The target was a DUF2750 domain-containing protein from Flavobacteriaceae.

Target sequence: MFQDFITLKTRHLRFVKTVSDSEIVYGLKSKNGYATSSSTQYEDDVGKPIGMICFWAEKVRAKSCAKDDWKKYKVSEIPLAEFMENWCIGMANDGLLIGTQFDQNLLGHEVEPLDLILELTSELKSIEKDLNFKKFNGIADLEKQVKEINE

Starting minibinder sequence: SRRRFFREREPNFPFTEDQINEILELLEKAISLAEEKGDEDFEEFLEEVEEEYREKVAEGLETDDPEEIEEIRRQLNILKYWLLRVIKRLEN

The two are predicted to dock like this:
């Protein structure tokens, strides 16, 4: 466990590269919504853990987590463009964190949604890809607007 | 900025007997719950975590390097909240 922090960051970096290449993100969905958890690292101003929704780069990795109280959830595909402009932006507005590459022991990386957008736009540029968004003129426009939120 | 609402949890694990025992109690509870569910792989994983925990506490008590102490405190604090997450899942 304690040596896993480097491993969790490495898994997260692999998530970024993999979803940029495949353009597919996986989540765990039921008829009532997506599976949720709470942050182990971040809290709000009153000391409550920040809410979190988890995502995976591989279907098998997501499926390995569909047990116990998550047994009712099914793996769902999300296009990368939809993930970035709808999920990441929406979760930032809702004050939620994103969990990436969680394993069946509930260990994974936690990231702010807008920071994840910037990691993804950086990777997409490095592999000379762009995406079609409904609300933005490509990844350069999305990146610019997210950076303006951060100053 | 709305991005400034998230705060990293401050490391506040003081290496007192009470705090050390609190984490051990959470570990023993999680191990017991995994046994009740028949999850042998997770039970074995939790037992390994308990061994690692005992080693980390000993390291934190022996070192005088402030950076090492602070990192160990962060790791032990994360373990506490991970155990709370695990117990909540196993009880449901």

All structures and binding effects described here were computed, and none was measured in an experiment.

## Step 1: position 82

Swapping W to I at position 82, in the binder's third helix, reduced predicted binding. Neither design could be placed reliably on the target, so contacts offered no explanation. The starting design remained the parent sequence.

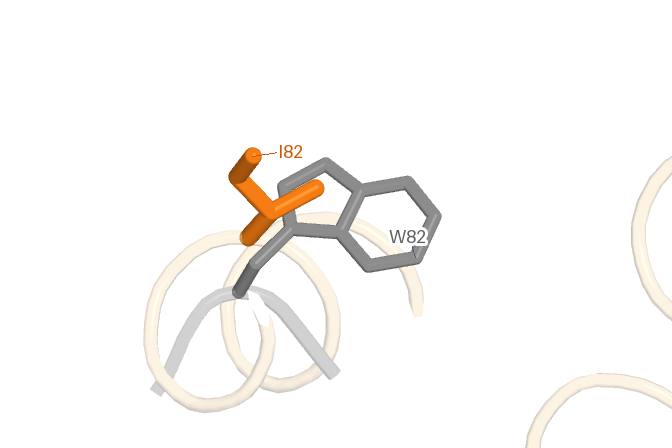
W to I at position 82, with the old side chain gray and the new one orange; target residues, blue in the close-ups, are too distant to appear here. These views use one predicted model apiece and draw its polar contacts as dashes; the text counts only contacts that most of the models share.

## Step 2: position 79

With L to F at position 79, predicted binding was essentially unchanged. The binding mode stayed uncertain with an aromatic ring in this part of the third helix, and L79 was retained.

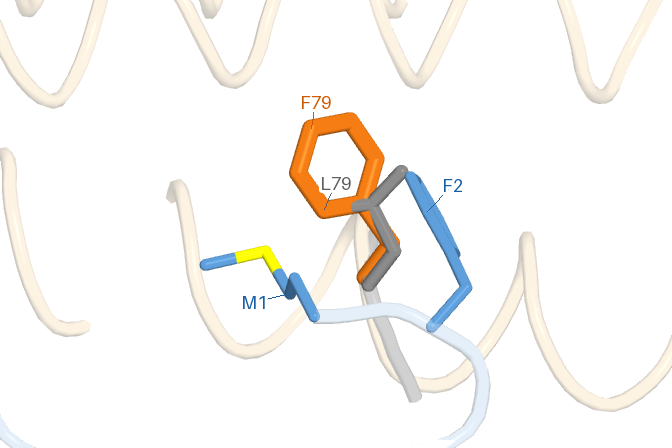
L to F at position 79, with target M1 and F2.

## Step 3: position 9

The swap of R to I at position 9 had a negative predicted effect. It removed a positive charge from the binder's N-terminal loop, but no dependable contacts could be assigned before or after. R9 stayed.

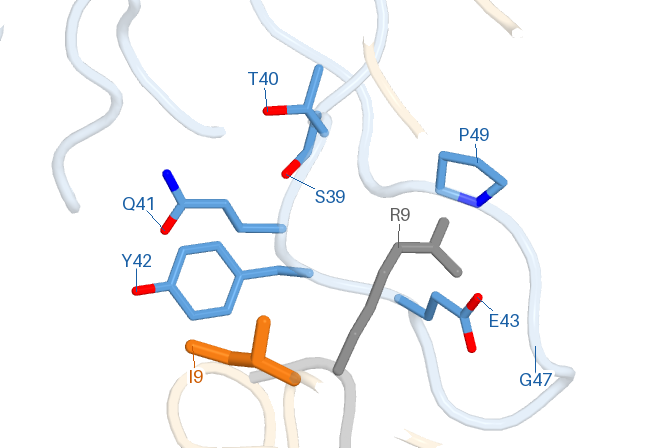
R to I at position 9, with target Y42, E43 and neighboring residues.

## Step 4: positions 9 and 45

Combining R to L at position 9 with F to V at position 45, in the second helix, left predicted binding about the same. The complex remained ill-defined and the two effects could not be separated. Neither swap was kept.

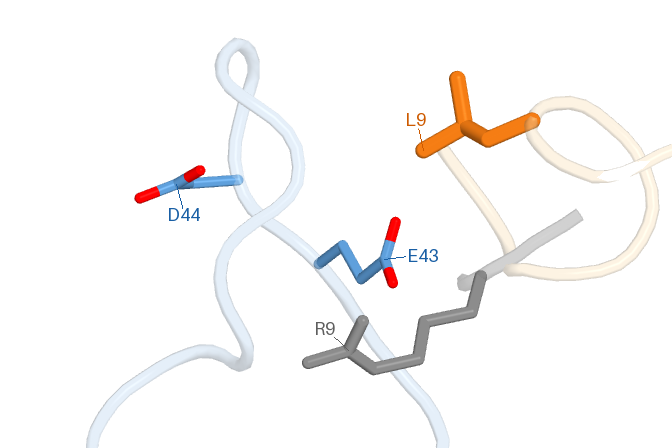
R to L at position 9, with target E43 and D44.

## Step 5: positions 7 and 89

The modelled interaction got weaker with R to E at position 7 and R to A at position 89. Together they made the binder more negative, through its N-terminal loop and third helix, but without a reliable structure neither could be blamed. Both were dropped.

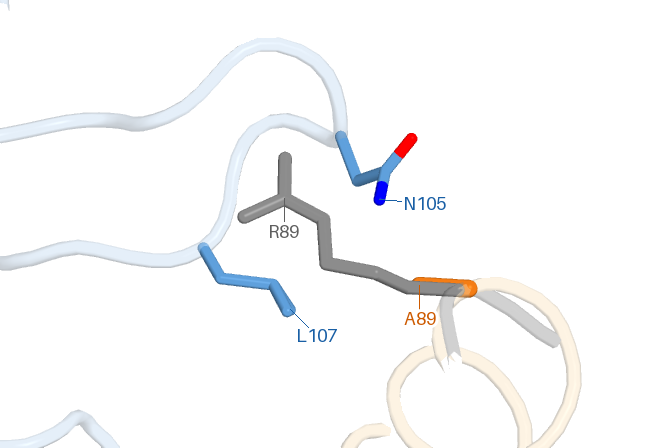
R to A at position 89, with target N105 and L107.

## Step 6: position 89

On its own, R to E at position 89 was expected to hurt binding. The charge reversal may have been responsible, though the binder's placement was still too uncertain to tell. R89 was retained.

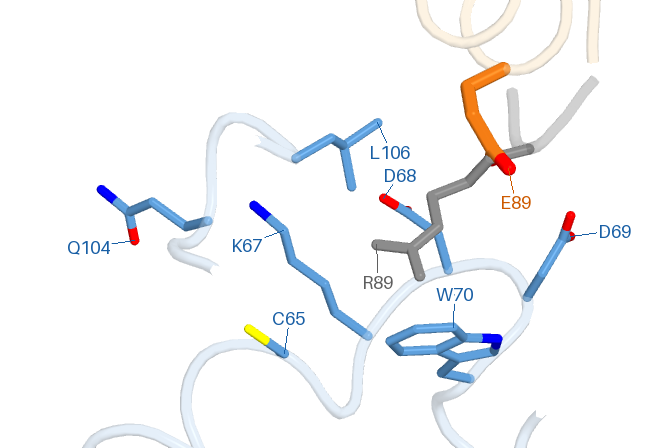
R to E at position 89, with target residues including K67, D68 and W70.

## Step 7: position 86

Changing V to I at position 86 made little difference to predicted binding. One extra carbon in the third helix left the binding mode unresolved, and the swap was not adopted.

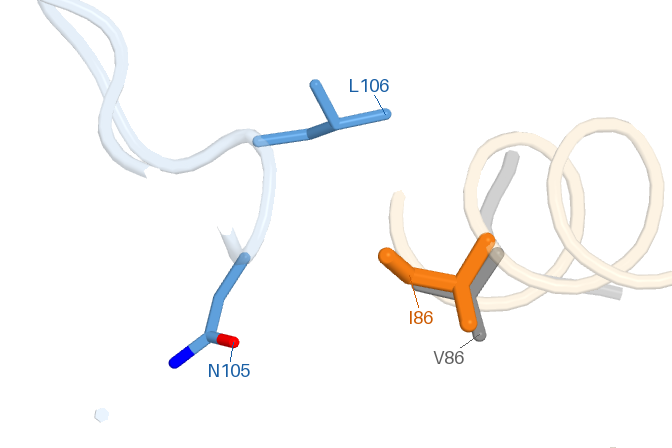
V to I at position 86, with target N105 and L106.

## Step 8: position 6

The predicted effect of F to Q at position 6 was roughly neutral. The aromatic and polar versions of this loop residue both gave uncertain complexes, and the starting design remained the parent sequence.

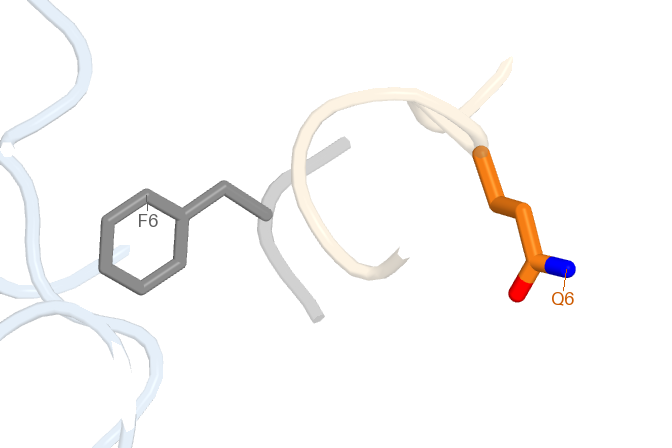
F to Q at position 6, with no target residue near enough to draw.

## Step 9: position 82

Swapping W to Y at position 82 improved predicted binding. The binder now had a defined position on the target, with Y82 resting against target M1, L106 and L107 and hydrogen bonding to the backbone of target N105. Tyrosine probably suited this site by pairing a ring for the hydrophobic patch with a hydroxyl for the backbone. Isoleucine cannot form such a side-chain bond, and tryptophan is bulkier, with its donor placed differently. This design became the parent sequence.

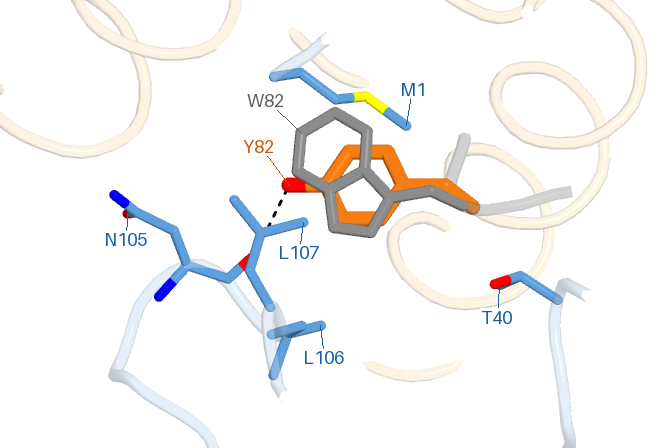
W to Y at position 82, with target M1, T40, N105, L106 and L107.

## Step 10: position 2

The modelled interface improved with R to S at position 2. The arginine, in the N-terminal loop, had only grazed target I149, N150 and E151, and serine made no lasting contact. Binder F6 also lost its packing against target I50, G95 and L97, so the contacts did not explain the gain. S2 joined Y82 in the parent sequence.

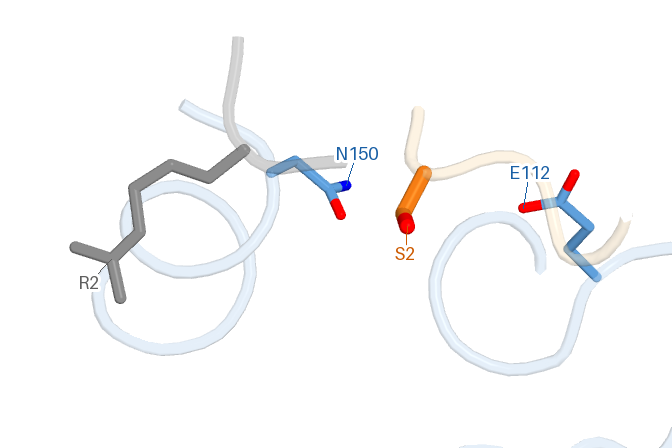
R to S at position 2, with target E112 and N150.

## Step 11: position 85

Predicted binding was reduced by R to K at position 85. From the third helix, arginine had hydrogen bonded to the backbones of target S38 and L106, lain against F102 and formed a salt bridge with E110. Lysine kept only the S38 bond, suggesting that charge alone could not replace arginine's flat, multi-donor guanidinium group. Binder F6 regained the contacts lost in step 10, but the swap was rejected.

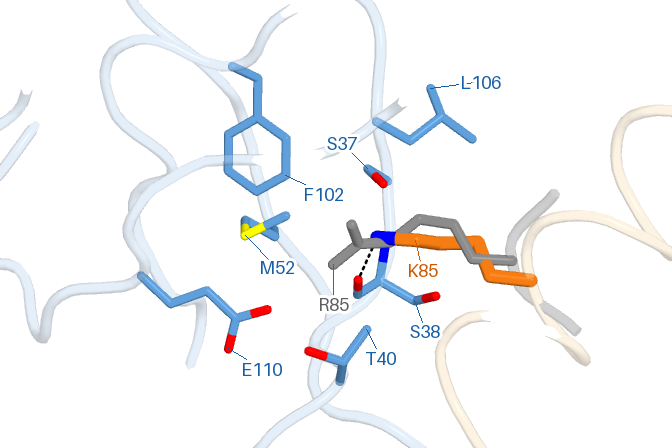
R to K at position 85, with target residues including S38, F102, L106 and E110.

## Step 12: position 85

The swap of R to Q at position 85 weakened the modelled interaction. Shorter and uncharged, glutamine merely brushed target S37 and S38, apparently unable to sustain arginine's network. Binder I78 lost contact with target F5, and binder Y81 with target P49, while the binder's F6 contacts returned. R85 stayed.

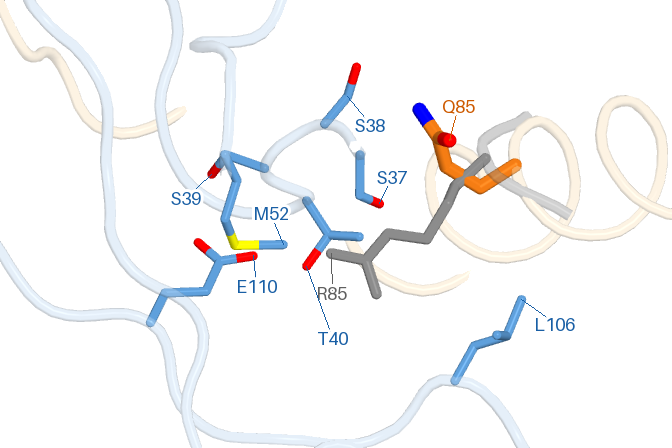
R to Q at position 85, with target residues including S37, S38 and E110.

## Step 13: positions 3 and 42

With R to Y at position 3 and F to P at position 42, the modelled interface deteriorated sharply, and the binder could no longer be placed reliably. R3, in the N-terminal loop, had made no stable contact, whereas F42 had leaned on target N105 from the second helix. Proline may have distorted that helix, but the swaps were not tested separately. Both were discarded.

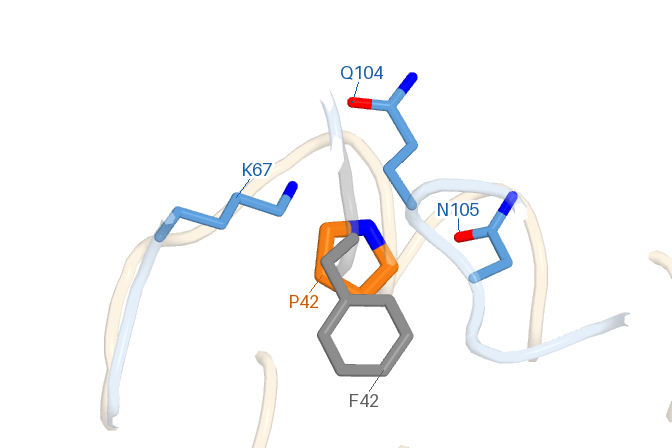
F to P at position 42, with target K67, Q104 and N105.

## Step 14: position 45

Changing F to L at position 45 had a negative predicted effect. Phenylalanine had covered target N105 and L107, while leucine scarcely reached N105, and binder Y82 lost its contact with target L106. The larger ring probably helped hold this hydrophobic cluster together. Binder F6 gained contacts with target I50, G95 and L96 without offsetting the loss, and F45 was kept.

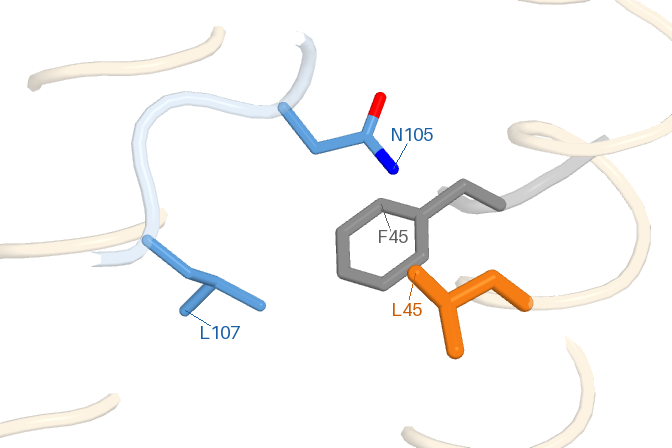
F to L at position 45, with target N105 and L107.

## Step 15: position 42

The swap of F to Y at position 42 reduced predicted binding. Both rings lay against target N105. Elsewhere, binder K37 gained a salt bridge with target D68, and binder R89 a hydrogen bond to the backbone of target K67. These contacts did not account for the decline, and F42 remained.

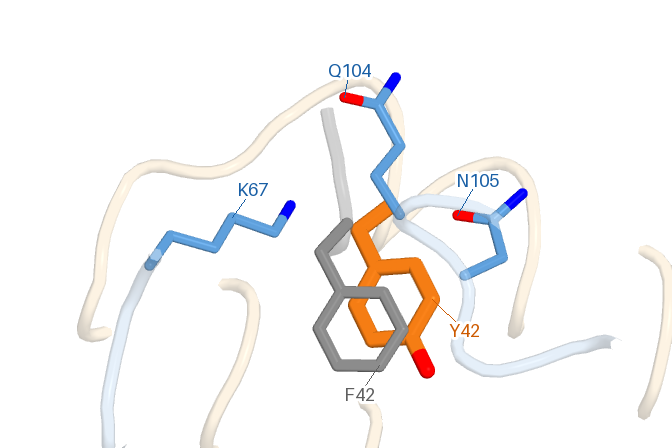
F to Y at position 42, with target K67, Q104 and N105.

## Step 16: position 52

Swapping E to L at position 52, in the second helix, was expected to hurt binding. Glutamate had touched target F2 and hydrogen bonded to the backbone of M1, whereas leucine kept only the F2 contact. Binder V49 and L79 lost target M1, and binder I78 lost target F5, although the binder's F6 contacts reappeared. The hydrogen bond may have helped position the target's N-terminus. E52 was retained.

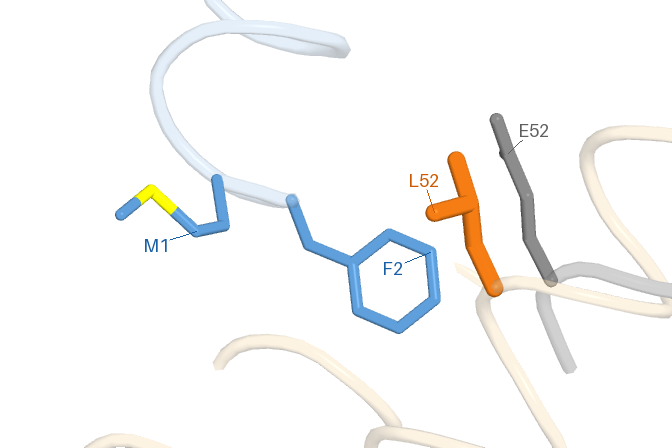
E to L at position 52, with target M1 and F2.

## Step 17: positions 5 and 8

Combining F to K at position 5 with E to K at position 8 greatly improved predicted binding. Neither original loop residue had held a stable contact. The binder shifted on the target, with K8 lying against target Y42 and E112 and forming a salt bridge with E112, while K5 only skimmed target I149. Binder F6 settled against target I50, G95 and L96. Added positive charge plausibly suited this acidic region, but neither swap could be credited alone. Both were carried forward.

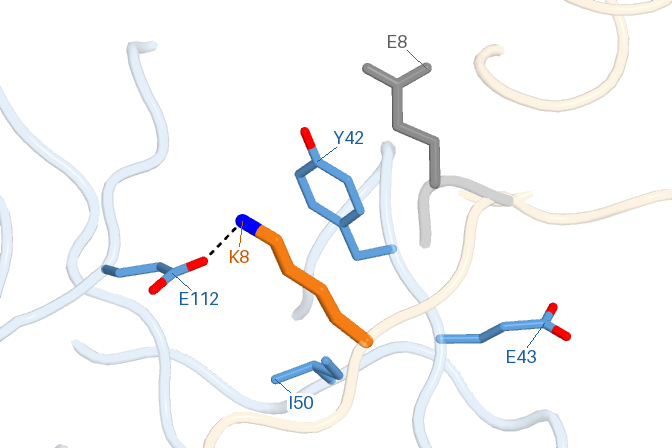
E to K at position 8, with target Y42, E43, I50 and E112.

## The resulting design

The best design carried S2, K5, K8 and Y82. Its predicted binding was far better than that of the starting design, and its interface was modelled with confidence.

Final sequence: SSRRKFRKREPNFPFTEDQINEILELLEKAISLAEEKGDEDFEEFLEEVEEEYREKVAEGLETDDPEEIEEIRRQLNILKYYLLRVIKRLEN

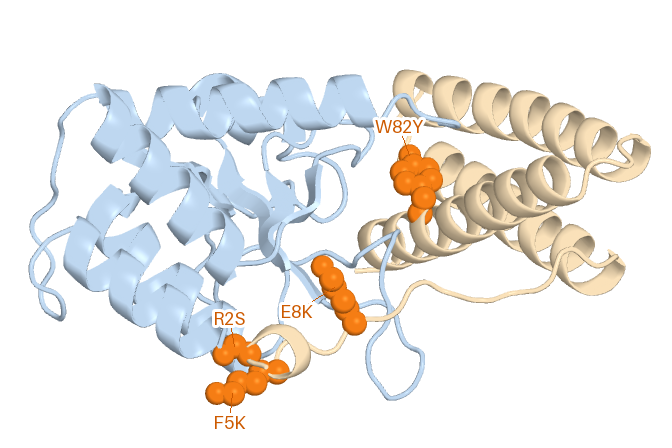
The final complex, with the target pale blue, the binder pale orange and the side chains that differ from the start as orange spheres.

## What the predictions favored

The predictions favored a hydrophobic core of binder Y82 and F45 against target M1, N105 and L107, with F42 beside N105. Binder V49, Y53, L76 and L79 added packing around target M1 and F2, where E52 was preferred to leucine. Position 85 called for arginine, which linked target S37, S38, F102, L106 and E110.

Positive side chains met the surrounding acidic residues: binder R7 paired with target D45, K8 with E112, R9 with E43 and R89 with D68. Of these positions, only 9 and 89 were changed singly, both before the binding mode was defined. Binder F6 covered target I50 and G95 to L97, although that packing also appeared in weaker designs.

The models argued against isoleucine or tryptophan at position 82, lysine or glutamine at 85, leucine at 45 or 52, tyrosine at 42, isoleucine at 9 and glutamate at 89. Proline at 42 was also suspect, though it was tested only alongside another swap.